# Nanobody substitutions against a formylmethanofuran dehydrogenase subunit E domain-containing protein

Target, a formylmethanofuran dehydrogenase subunit E domain-containing protein from Archaea: MSVKMKSIDINELNIDELIEKGIAFHGHLGPFLVVGIKMGIIALKELNSSGYSDMSVLVETGTTPPISCLTDGIQVSTGCTLGKGNIKVITNKKPKAVFTREGKTLAIELKSEILRKIQKSGAVEESAGRIAKMTDEELFNAKVIFNSKREEEGE

Starting nanobody, the first template (both chains numbered sequentially): EVQLQASGGGLVQAGGSLRLSCAASGSSFTPIIMAWYRQSPGKERELVAKSMFGRTKYADSVKGRFTISNDAAKNTVDLQMNSLKPEDTAVYYCNALVSTIGSGGRRSYNVWGQGTQVTVSS

Co-folded model of the target and the binder:
């Protein structure tokens, strides 16, 4: 029996369902899991991606928790996975990820003041709840990069 | 271990109301999601209502009639059921996804209460 590749409908995304799925995958609720989920949602919408194989991601956190946990959030929300080879992690100690689809590139980084608030909080589940309720503009610096735009010859 | 105790079920006439309550107990835990499910004979267990981060979700069949509410100070979740119908007859289960801290780090897992029977007569 063959398995058909799924497609994400960006108009039906539900952050709470993704958080629940993220907890099941990651093993617990934390603020960076939610940060990663939200980054993925932004990327899917901004790049008009169906997820799974239809995007690639470079995460700049390294692999040391807690900040690296946003990588799991990105995998859960976008379907980009280590196993499919379309998510990679480099050690740069930044809560930042770079998303690419069809020559369009989007960089998303958690704001420094939010990072500091998360790091000072001792109540990680409450911190995750606050992140889940905040707007994307409150949380992130996001910039679309058009570095491969070329004018087509003719039509 | 975290344990859930549900109460408030019983027999009620159609159009009536019941309030179910579920209390969580244990040491060193944080509820993340608190929910009510139900199961009628011969059917699969279905979500009735859940609450996470102050947001609620309801099954279509109960929207406008049921209200879920949390009391974080008491670690309880209540289900106010109004305008009850015979098809609401079921065993109602409370469920919580909880977070705990142990020797292996922070963990989250589901806990189920024992069911409470709700019977709605015509």
């Amino acid at each position: 029996m063959s398995v058909k590749m799924k497609s994400i409908d960006i108009n039906e995304l539900n952050i709470d369902e993704l958080i629940e799925k993220g907890i099941a995958f990651h093993g617990h609720l934390g603020p960076f899991l939610v940060v990663g989920i939200k980054m993925g949602i932004i990327a899917l919408k901004e790049l008009n991606s169906s997820g799974y194989s239809d995007m690639s991601v470079l995460v700049e956190t390294g692999t040391t928790p807690p900040i690296s946990c946003l990588t799991d959030g990105i995998q859960v929300s976008t379907g980009c996975t280590l196993g499919k080879g379309n998510i990679k992690v480099i050690t740069n100690k930044k809560p930042k990820a770079v998303f690419t689809r069809e020559g369009k590139t989007l960089a998303i980084e958690l704001k420094s003041e939010i990072l500091r608030k998360i790091q000072k909080s001792g109540a990680v589940e409450e911190s995750a709840g606050r992140i889940a309720k905040m707007t994307d503009e409150e949380l992130f610096n996001a910039k679309v990069i058009f570095n491969s735009k070329r004018e087509e010859e003719g039509e | 271990e975290v344990q859930l105790q549900a109460s408030g079920g019983g027999l009620v006439q159609a159009g009536g109301s019941l309030r179910l309550s579920c209390a969580a107990s244990g040491s060193s835990f944080t509820p993340i999601i608190m929910a009510w499910y139900r199961q009628s004979p011969g059917k699969e267990r279905e979500l009735v209502a859940k609450s996470m981060f102050g947001r609620t979700k309801y099954a279509d069949s109960v929207k406008g009639r049921f209200t879920i509410s949390n009391d974080a100070a008491k670690n309880t979740v209540d289900l106010q059921m109004n305008s009850l119908k015979p098809e609401d007859t079921a065993v109602y289960y409370c469920n919580a996804l909880v977070s705990t801290i142990g020797s292996g780090g922070r963990r989250s897992y589901n806990v189920w209460g024992q069911g409470t029977q709700v019977t709605v007569s015509s």

The structures and binding effects described here are plausible, but they were all computed and none was measured.

## F53Y, L97I, R106P, R107L

In this model, the quadruple mutant F53Y, L97I, R106P, R107L appears to leave the binder much worse at binding the target than the template, the best design so far, which stayed in place. In the template, the binder's Phe53 (CDR2) sat against the target's Ile19, Leu29, Gly129 and Ala132, and its backbone hydrogen-bonded to Lys133. In CDR3, Leu97 touched the target's Ile23, and Arg106 paired with Glu125 while lying against His28 and Val124. Arg107 had only slight contact with Gly27 and His28. The mutant's placement on the target was not reliable, so its new contacts are unknown. One likely contributor is R106P, which removed a positive charge facing Glu125.

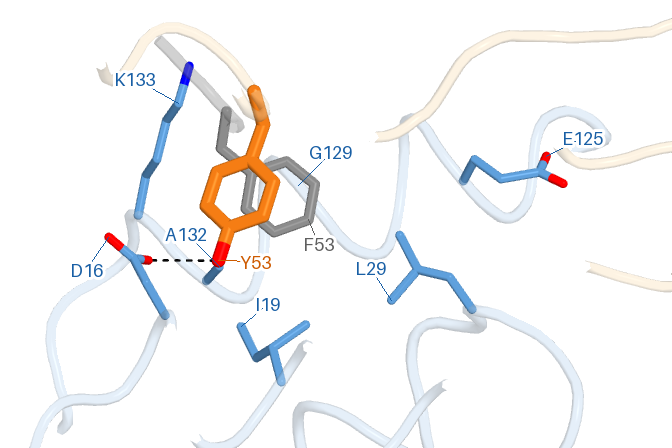
Close-up of F53Y with target residues Asp16, Ile19, Leu29, Glu125, Gly129, Ala132 and Lys133; the old side chain is gray, the new one orange and the target blue. Throughout, dashed lines are the polar contacts of just the one model drawn; a bond that most other predictions lack is treated as absent in the text.

## I32A, R55F, S99K, R106S

Relative to the same template, I32A, R55F, S99K, R106S probably binds far worse, and it was not carried forward. The binder's Ile32 (CDR1) had rested on the target's Leu29, Arg55 (CDR2) had formed a salt bridge with Asp16, and Ser99 (CDR3) had hydrogen-bonded to Glu125, the partner of Arg106. No trustworthy arrangement emerged for the mutant. Two arginines that faced target acids were gone, and the new Lys99 may not have made up for them.

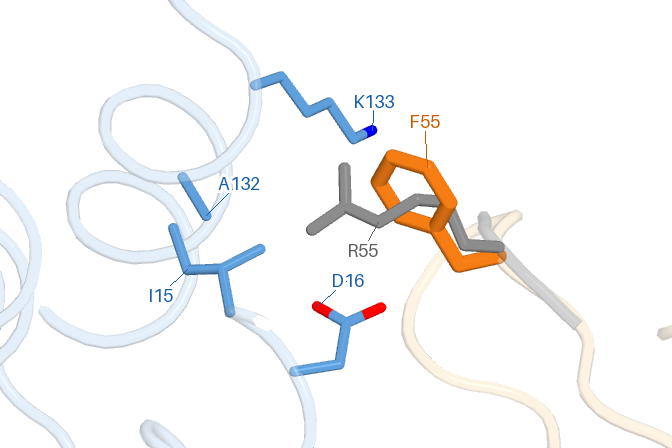
Close-up of R55F, laid onto the earlier design's pose, with target residues Ile15, Asp16, Ala132 and Lys133.

## K50F, L97P, R106E, S108E

The K50F, L97P, R106E, S108E variant shows much poorer predicted binding, so the template was unchanged. The binder's Lys50 (CDR2) had formed a salt bridge with the target's Glu20, Leu97 had touched Ile23, and Ser108 (CDR3) had shared a backbone-to-backbone hydrogen bond with Gly27. Again, the model gave no dependable view of the new contacts. R106E probably hurt by setting a negative charge near the target's Glu125, though the four substitutions cannot be separated.

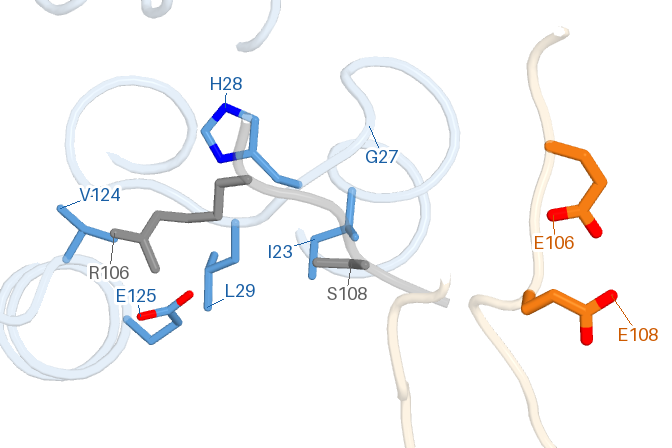
Close-up of R106E and S108E, laid onto the earlier design's pose, with target residues Ile23, Gly27, His28, Leu29, Val124 and Glu125.

## R55Y, S108E

The double mutant R55Y, S108E was evaluated for its predicted effect on binding to the target, and the call is strongly unfavorable. The template remained the starting nanobody. Arg55 had been paired with the target's Asp16, and Ser108 had been bonded through its backbone to Gly27. The mutant's pose was too uncertain to show what replaced them. Tyrosine is large and can hydrogen-bond, but it lacks arginine's positive charge, which may matter opposite Asp16.

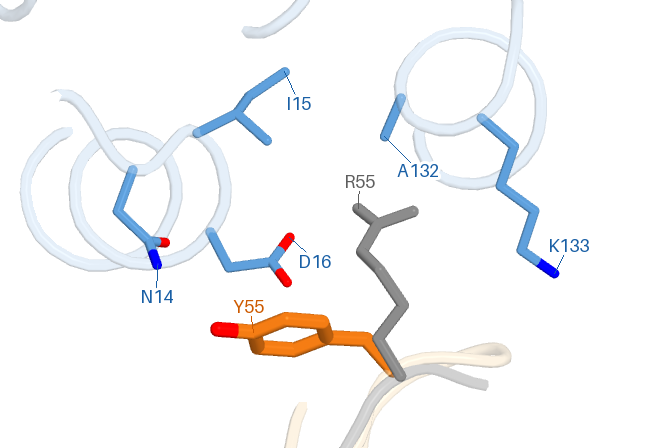
Close-up of R55Y, laid onto the earlier design's pose, with target residues Asn14, Ile15, Asp16, Ala132 and Lys133.

## R55G, S108L

Carrying R55G and S108L, the binder is expected to attach to the target far less firmly, and the template was kept. The same two binder positions were involved: Arg55 at the target's Asp16, and Ser108 at Gly27. The mutant's contacts could not be read with confidence. Glycine has no side chain to offer Asp16, which plausibly cost the salt bridge. The part played by Leu108 is unclear.

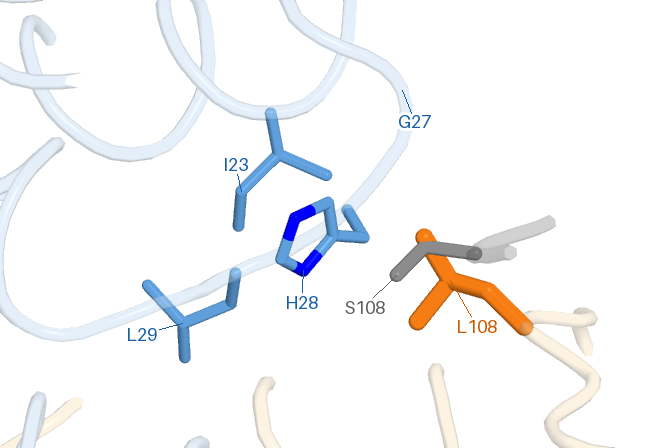
Close-up of S108L with target residues Ile23, Gly27, His28 and Leu29.

## T30G, I32M

In this model, the T30G, I32M mutant appears to leave the binder worse at binding the target, and the template stood. Thr30 (CDR1) had touched the target's Glu125, while Gly30 had no lasting contact. At position 32, the side chain moved from the target's Leu29 to Glu125. Elsewhere, the binder's Ile33 lost its contact with Glu20, Lys57 lost its salt bridge with Glu17, and Arg106 no longer lay against Glu125. Ser108 gained a contact with His28. The likeliest reading is that this one gain did not repay several losses.

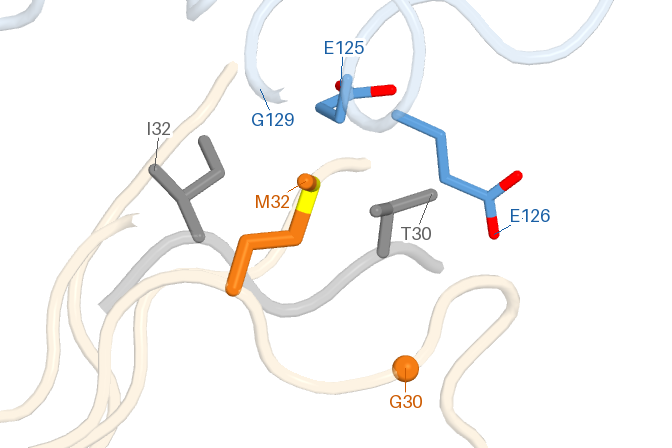
Close-up of I32M and T30G, with the old binder laid onto the new pose, and target residues Glu125, Glu126 and Gly129.

## F53N, R107N

Relative to the template, F53N, R107N probably binds far worse, and it was set aside. Here the contacts could be followed. Phe53 had covered the target's Ile19, Leu29, Gly129 and Ala132, whereas Asn53 kept only Gly129. Asn107 lost the slight touch that Arg107 had made, and Arg106 no longer lay against Glu125. Asparagine is smaller and polar, so it was probably a poor filler for this largely nonpolar patch.

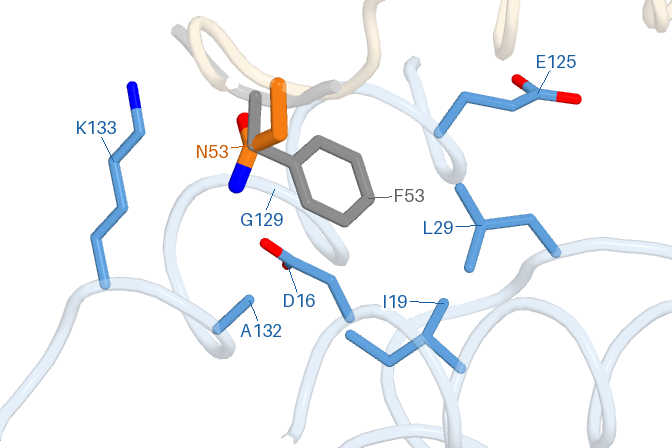
Close-up of F53N with target residues Asp16, Ile19, Leu29, Glu125, Gly129, Ala132 and Lys133.

## T30F, I33V

The T30F, I33V variant shows better predicted binding, and it became the new template. Thr30 had touched only the target's Glu125, while Phe30 lay against both Glu125 and Glu126. Val33 kept the contact with Glu20 that Ile33 had made. Nearby, the binder's Ile32 gained the target's Ile23 as Leu97 lost it. The larger surface of phenylalanine may account for the wider contact at position 30, but the two substitutions were not tested apart.

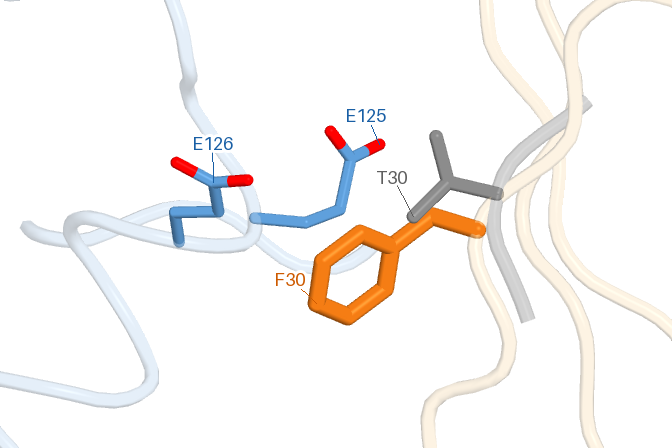
Close-up of T30F with target residues Glu125 and Glu126.

## F30I, F53G

The F30I, F53G mutant was evaluated for its effect on binding to the target, and the predicted call is strongly unfavorable. The template kept both phenylalanines: Phe30 at the target's Glu125 and Glu126, and Phe53 against Ile19, Leu29, Gly129 and Ala132. No reliable pose showed what the replacements did. Glycine at position 53 probably left the nonpolar patch uncovered, while the share owed to Ile30 is unknown.

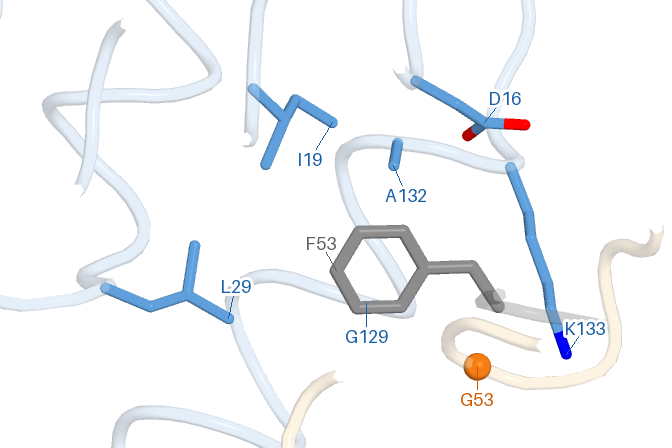
Close-up of F53G with target residues Asp16, Ile19, Leu29, Gly129, Ala132 and Lys133.

## F30L, R106Y

Carrying F30L and R106Y, the binder is predicted to attach to the target far less firmly, so the template was retained. Phe30 had lain against Glu125 and Glu126 of the target, and Arg106 had combined its salt bridge to Glu125 with contacts to His28 and Val124. The modelled placement was too unsure to give new contacts. Tyrosine could still offer bulk at position 106, but not the positive charge, and that is a probable part of the loss.

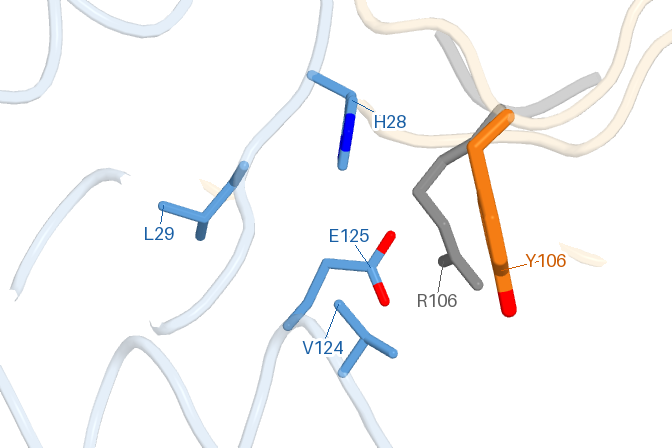
Close-up of R106Y with target residues His28, Leu29, Val124 and Glu125.

## S99Q, R107K

In this model, the S99Q, R107K mutant appears to leave the binder better at binding the target, and it replaced the template. Ser99 had hydrogen-bonded to the target's Glu125. Gln99 kept that bond, added one from its side chain to the backbone of Leu29, and also lay against His28 and Leu29. Lys107 made only a marginal contact with Gly27. Leu97 regained Ile23, while Phe30 lost Glu126. The longer, still polar glutamine side chain probably explains the extra reach.

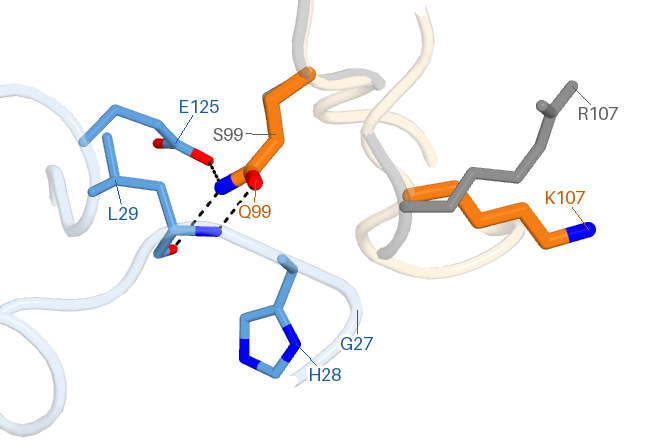
Close-up of S99Q and R107K with target residues Gly27, His28, Leu29 and Glu125.

## F53V, R106L

Relative to the template, F53V, R106L probably binds far worse, and it was dropped. Phe53 still covered the target's Ile19, Leu29, Gly129 and Ala132 in the template, and Arg106 still paired with Glu125. The mutant's own contacts were not resolved. Valine is nonpolar like phenylalanine but much smaller, so it may have filled the patch poorly. Leu106 also lacked the charge, and the two effects cannot be divided.

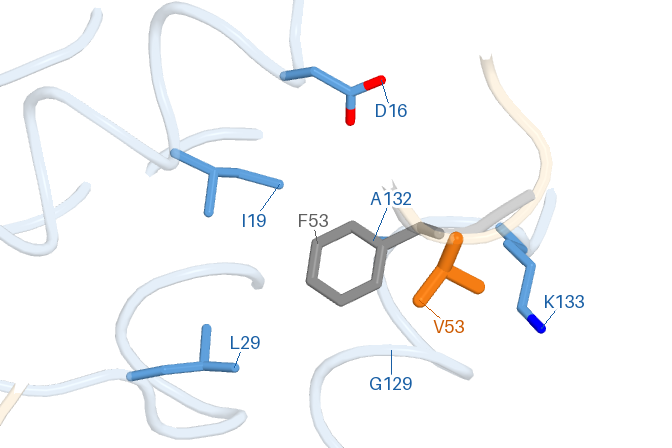
Close-up of F53V, laid onto the earlier design's pose, with target residues Asp16, Ile19, Leu29, Gly129, Ala132 and Lys133.

## T56I, K57Y, I101S, K107R

The T56I, K57Y, I101S, K107R variant shows better predicted binding, and all four substitutions passed into the new template. The clearest change was in CDR2, where Lys57 had formed a salt bridge with the target's Glu17. Tyr57 instead hydrogen-bonded to Asp16 and lay against it. Position 56 had no lasting contact before or after. In CDR3, Ser101 lost a faint touch on Glu125, and Arg107 brushed Gly27 and His28. Tyr57, which can both hydrogen-bond and offer an aromatic surface, is a plausible source of the gain, but not an isolated one.

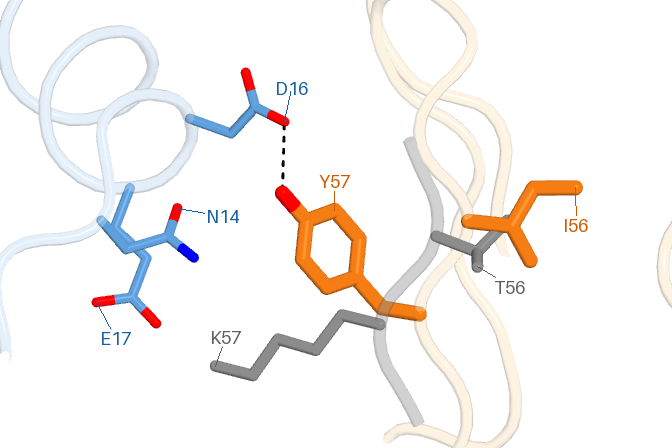
Close-up of K57Y and T56I with target residues Asn14, Asp16 and Glu17.

## F30H, I32A

The F30H, I32A mutant was evaluated for its effect on binding to the target, and the predicted call is strongly unfavorable. The template was unaltered. In it, Phe30 lay against the target's Glu125, and Ile32 touched both Ile23 and Leu29. The new contacts could not be established. Alanine is nonpolar but small, so it probably gave those two target residues too little to rest on.

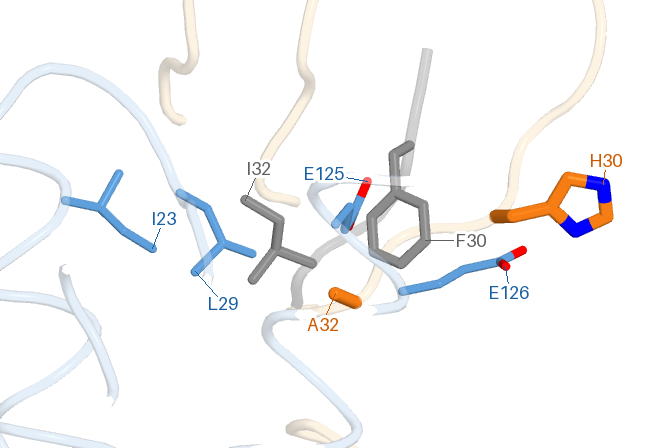
Close-up of I32A and F30H with target residues Ile23, Leu29, Glu125 and Glu126.

## F30M, K50R, F53I, Y57F

Carrying F30M, K50R, F53I and Y57F, the binder is expected to attach to the target far less firmly, and the template held. Phe30 had met Glu125, Lys50 had paired with Glu20, Phe53 had covered its nonpolar patch, and Tyr57 had hydrogen-bonded to Asp16. The mutant's pose was not dependable. K50R kept the positive charge, so loss of charge cannot be the explanation there. Y57F removed the hydroxyl group, which probably cost the bond to Asp16.

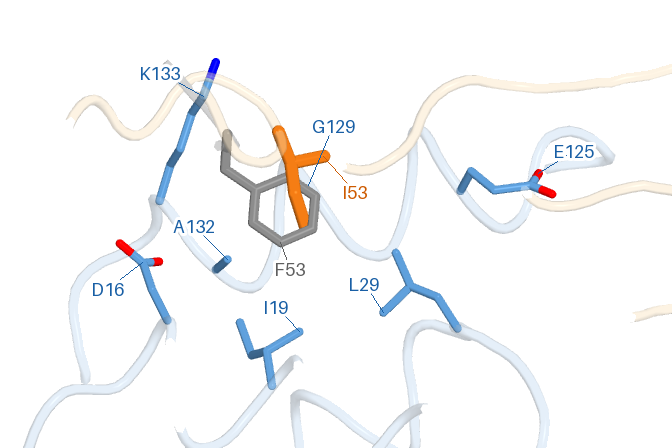
Close-up of F53I with target residues Asp16, Ile19, Leu29, Glu125, Gly129, Ala132 and Lys133.

## F30T, V33I, Y57K, Q99S

In this model, the F30T, V33I, Y57K, Q99S mutant, which restored the starting residues at four positions, appears to leave the binder far worse at binding the target. The template was kept. Thr30 still touched Glu125, and Ile33 still touched Glu20. Lys57, however, made only faint contact with Glu17, and Ser99 kept Glu125 but lost His28 and Leu29. Ile32 lost Ile23, and Arg55 lost a hydrogen bond to the backbone of Ala132. Phe53 regained its backbone bond to Lys133. The shorter Ser99 probably accounts for part of the lost contact.

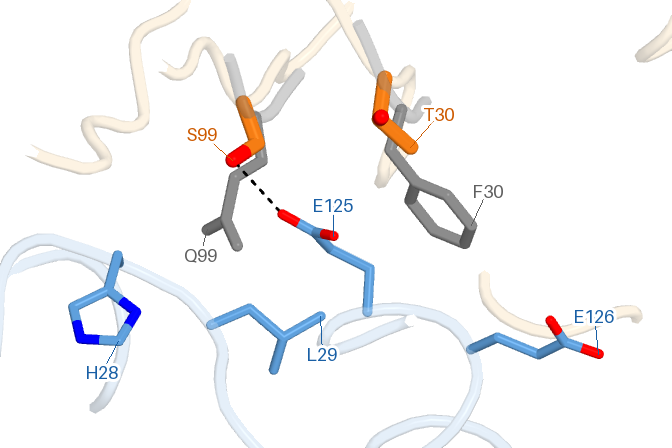
Close-up of Q99S and F30T with target residues His28, Leu29, Glu125 and Glu126.

## Final design

The best design overall was the template that came from T56I, K57Y, I101S, K107R. It is predicted to bind far better than the starting nanobody, from which it differs by T30F, I33V, T56I, K57Y, S99Q and I101S.

Final nanobody: EVQLQASGGGLVQAGGSLRLSCAASGSSFFPIVMAWYRQSPGKERELVAKSMFGRIYYADSVKGRFTISNDAAKNTVDLQMNSLKPEDTAVYYCNALVQTSGSGGRRSYNVWGQGTQVTVSS

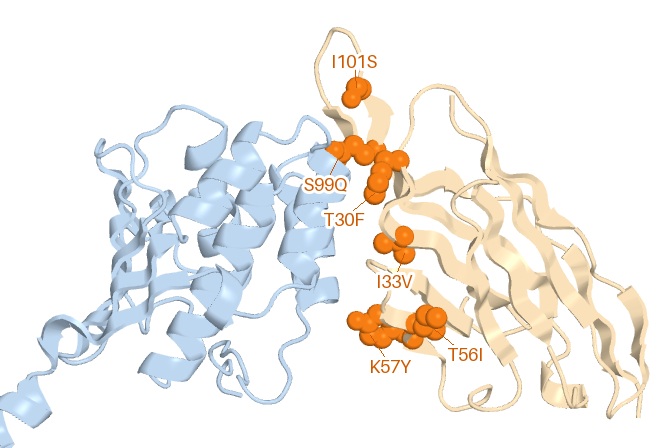
The whole final complex, with the target pale blue, the binder pale orange and the side chains that differ from the start as orange spheres.

## What this target wants from a binder

The predictions favor positive side chains opposite the target's acids. Arg55 faces Asp16 and Arg106 faces Glu125; every replacement tried at either position lacked the positive charge and came out far worse, though always alongside other changes. Lys50 faces Glu20, and even arginine there belonged to a failed combination, so lysine is the safer choice.

Position 53 favors phenylalanine over the nonpolar patch of Ile19, Leu29, Gly129 and Ala132. Tyrosine, asparagine, glycine, valine and isoleucine all appeared in much weaker mutants, so polar or smaller side chains are best avoided. Ile32 suits Ile23 and Leu29 better than alanine or methionine seemed to, again in combinations.

Phe30, Tyr57 and Gln99 arrived with predicted gains. An aromatic residue at 30, a tyrosine able to bond with Asp16 at 57, and a long polar side chain at 99 are therefore favored, although none was tested alone. Val33 has weaker support, since valine and isoleucine made the same contact. Ser108 is best left in place, as glutamate and leucine there both came with large predicted losses.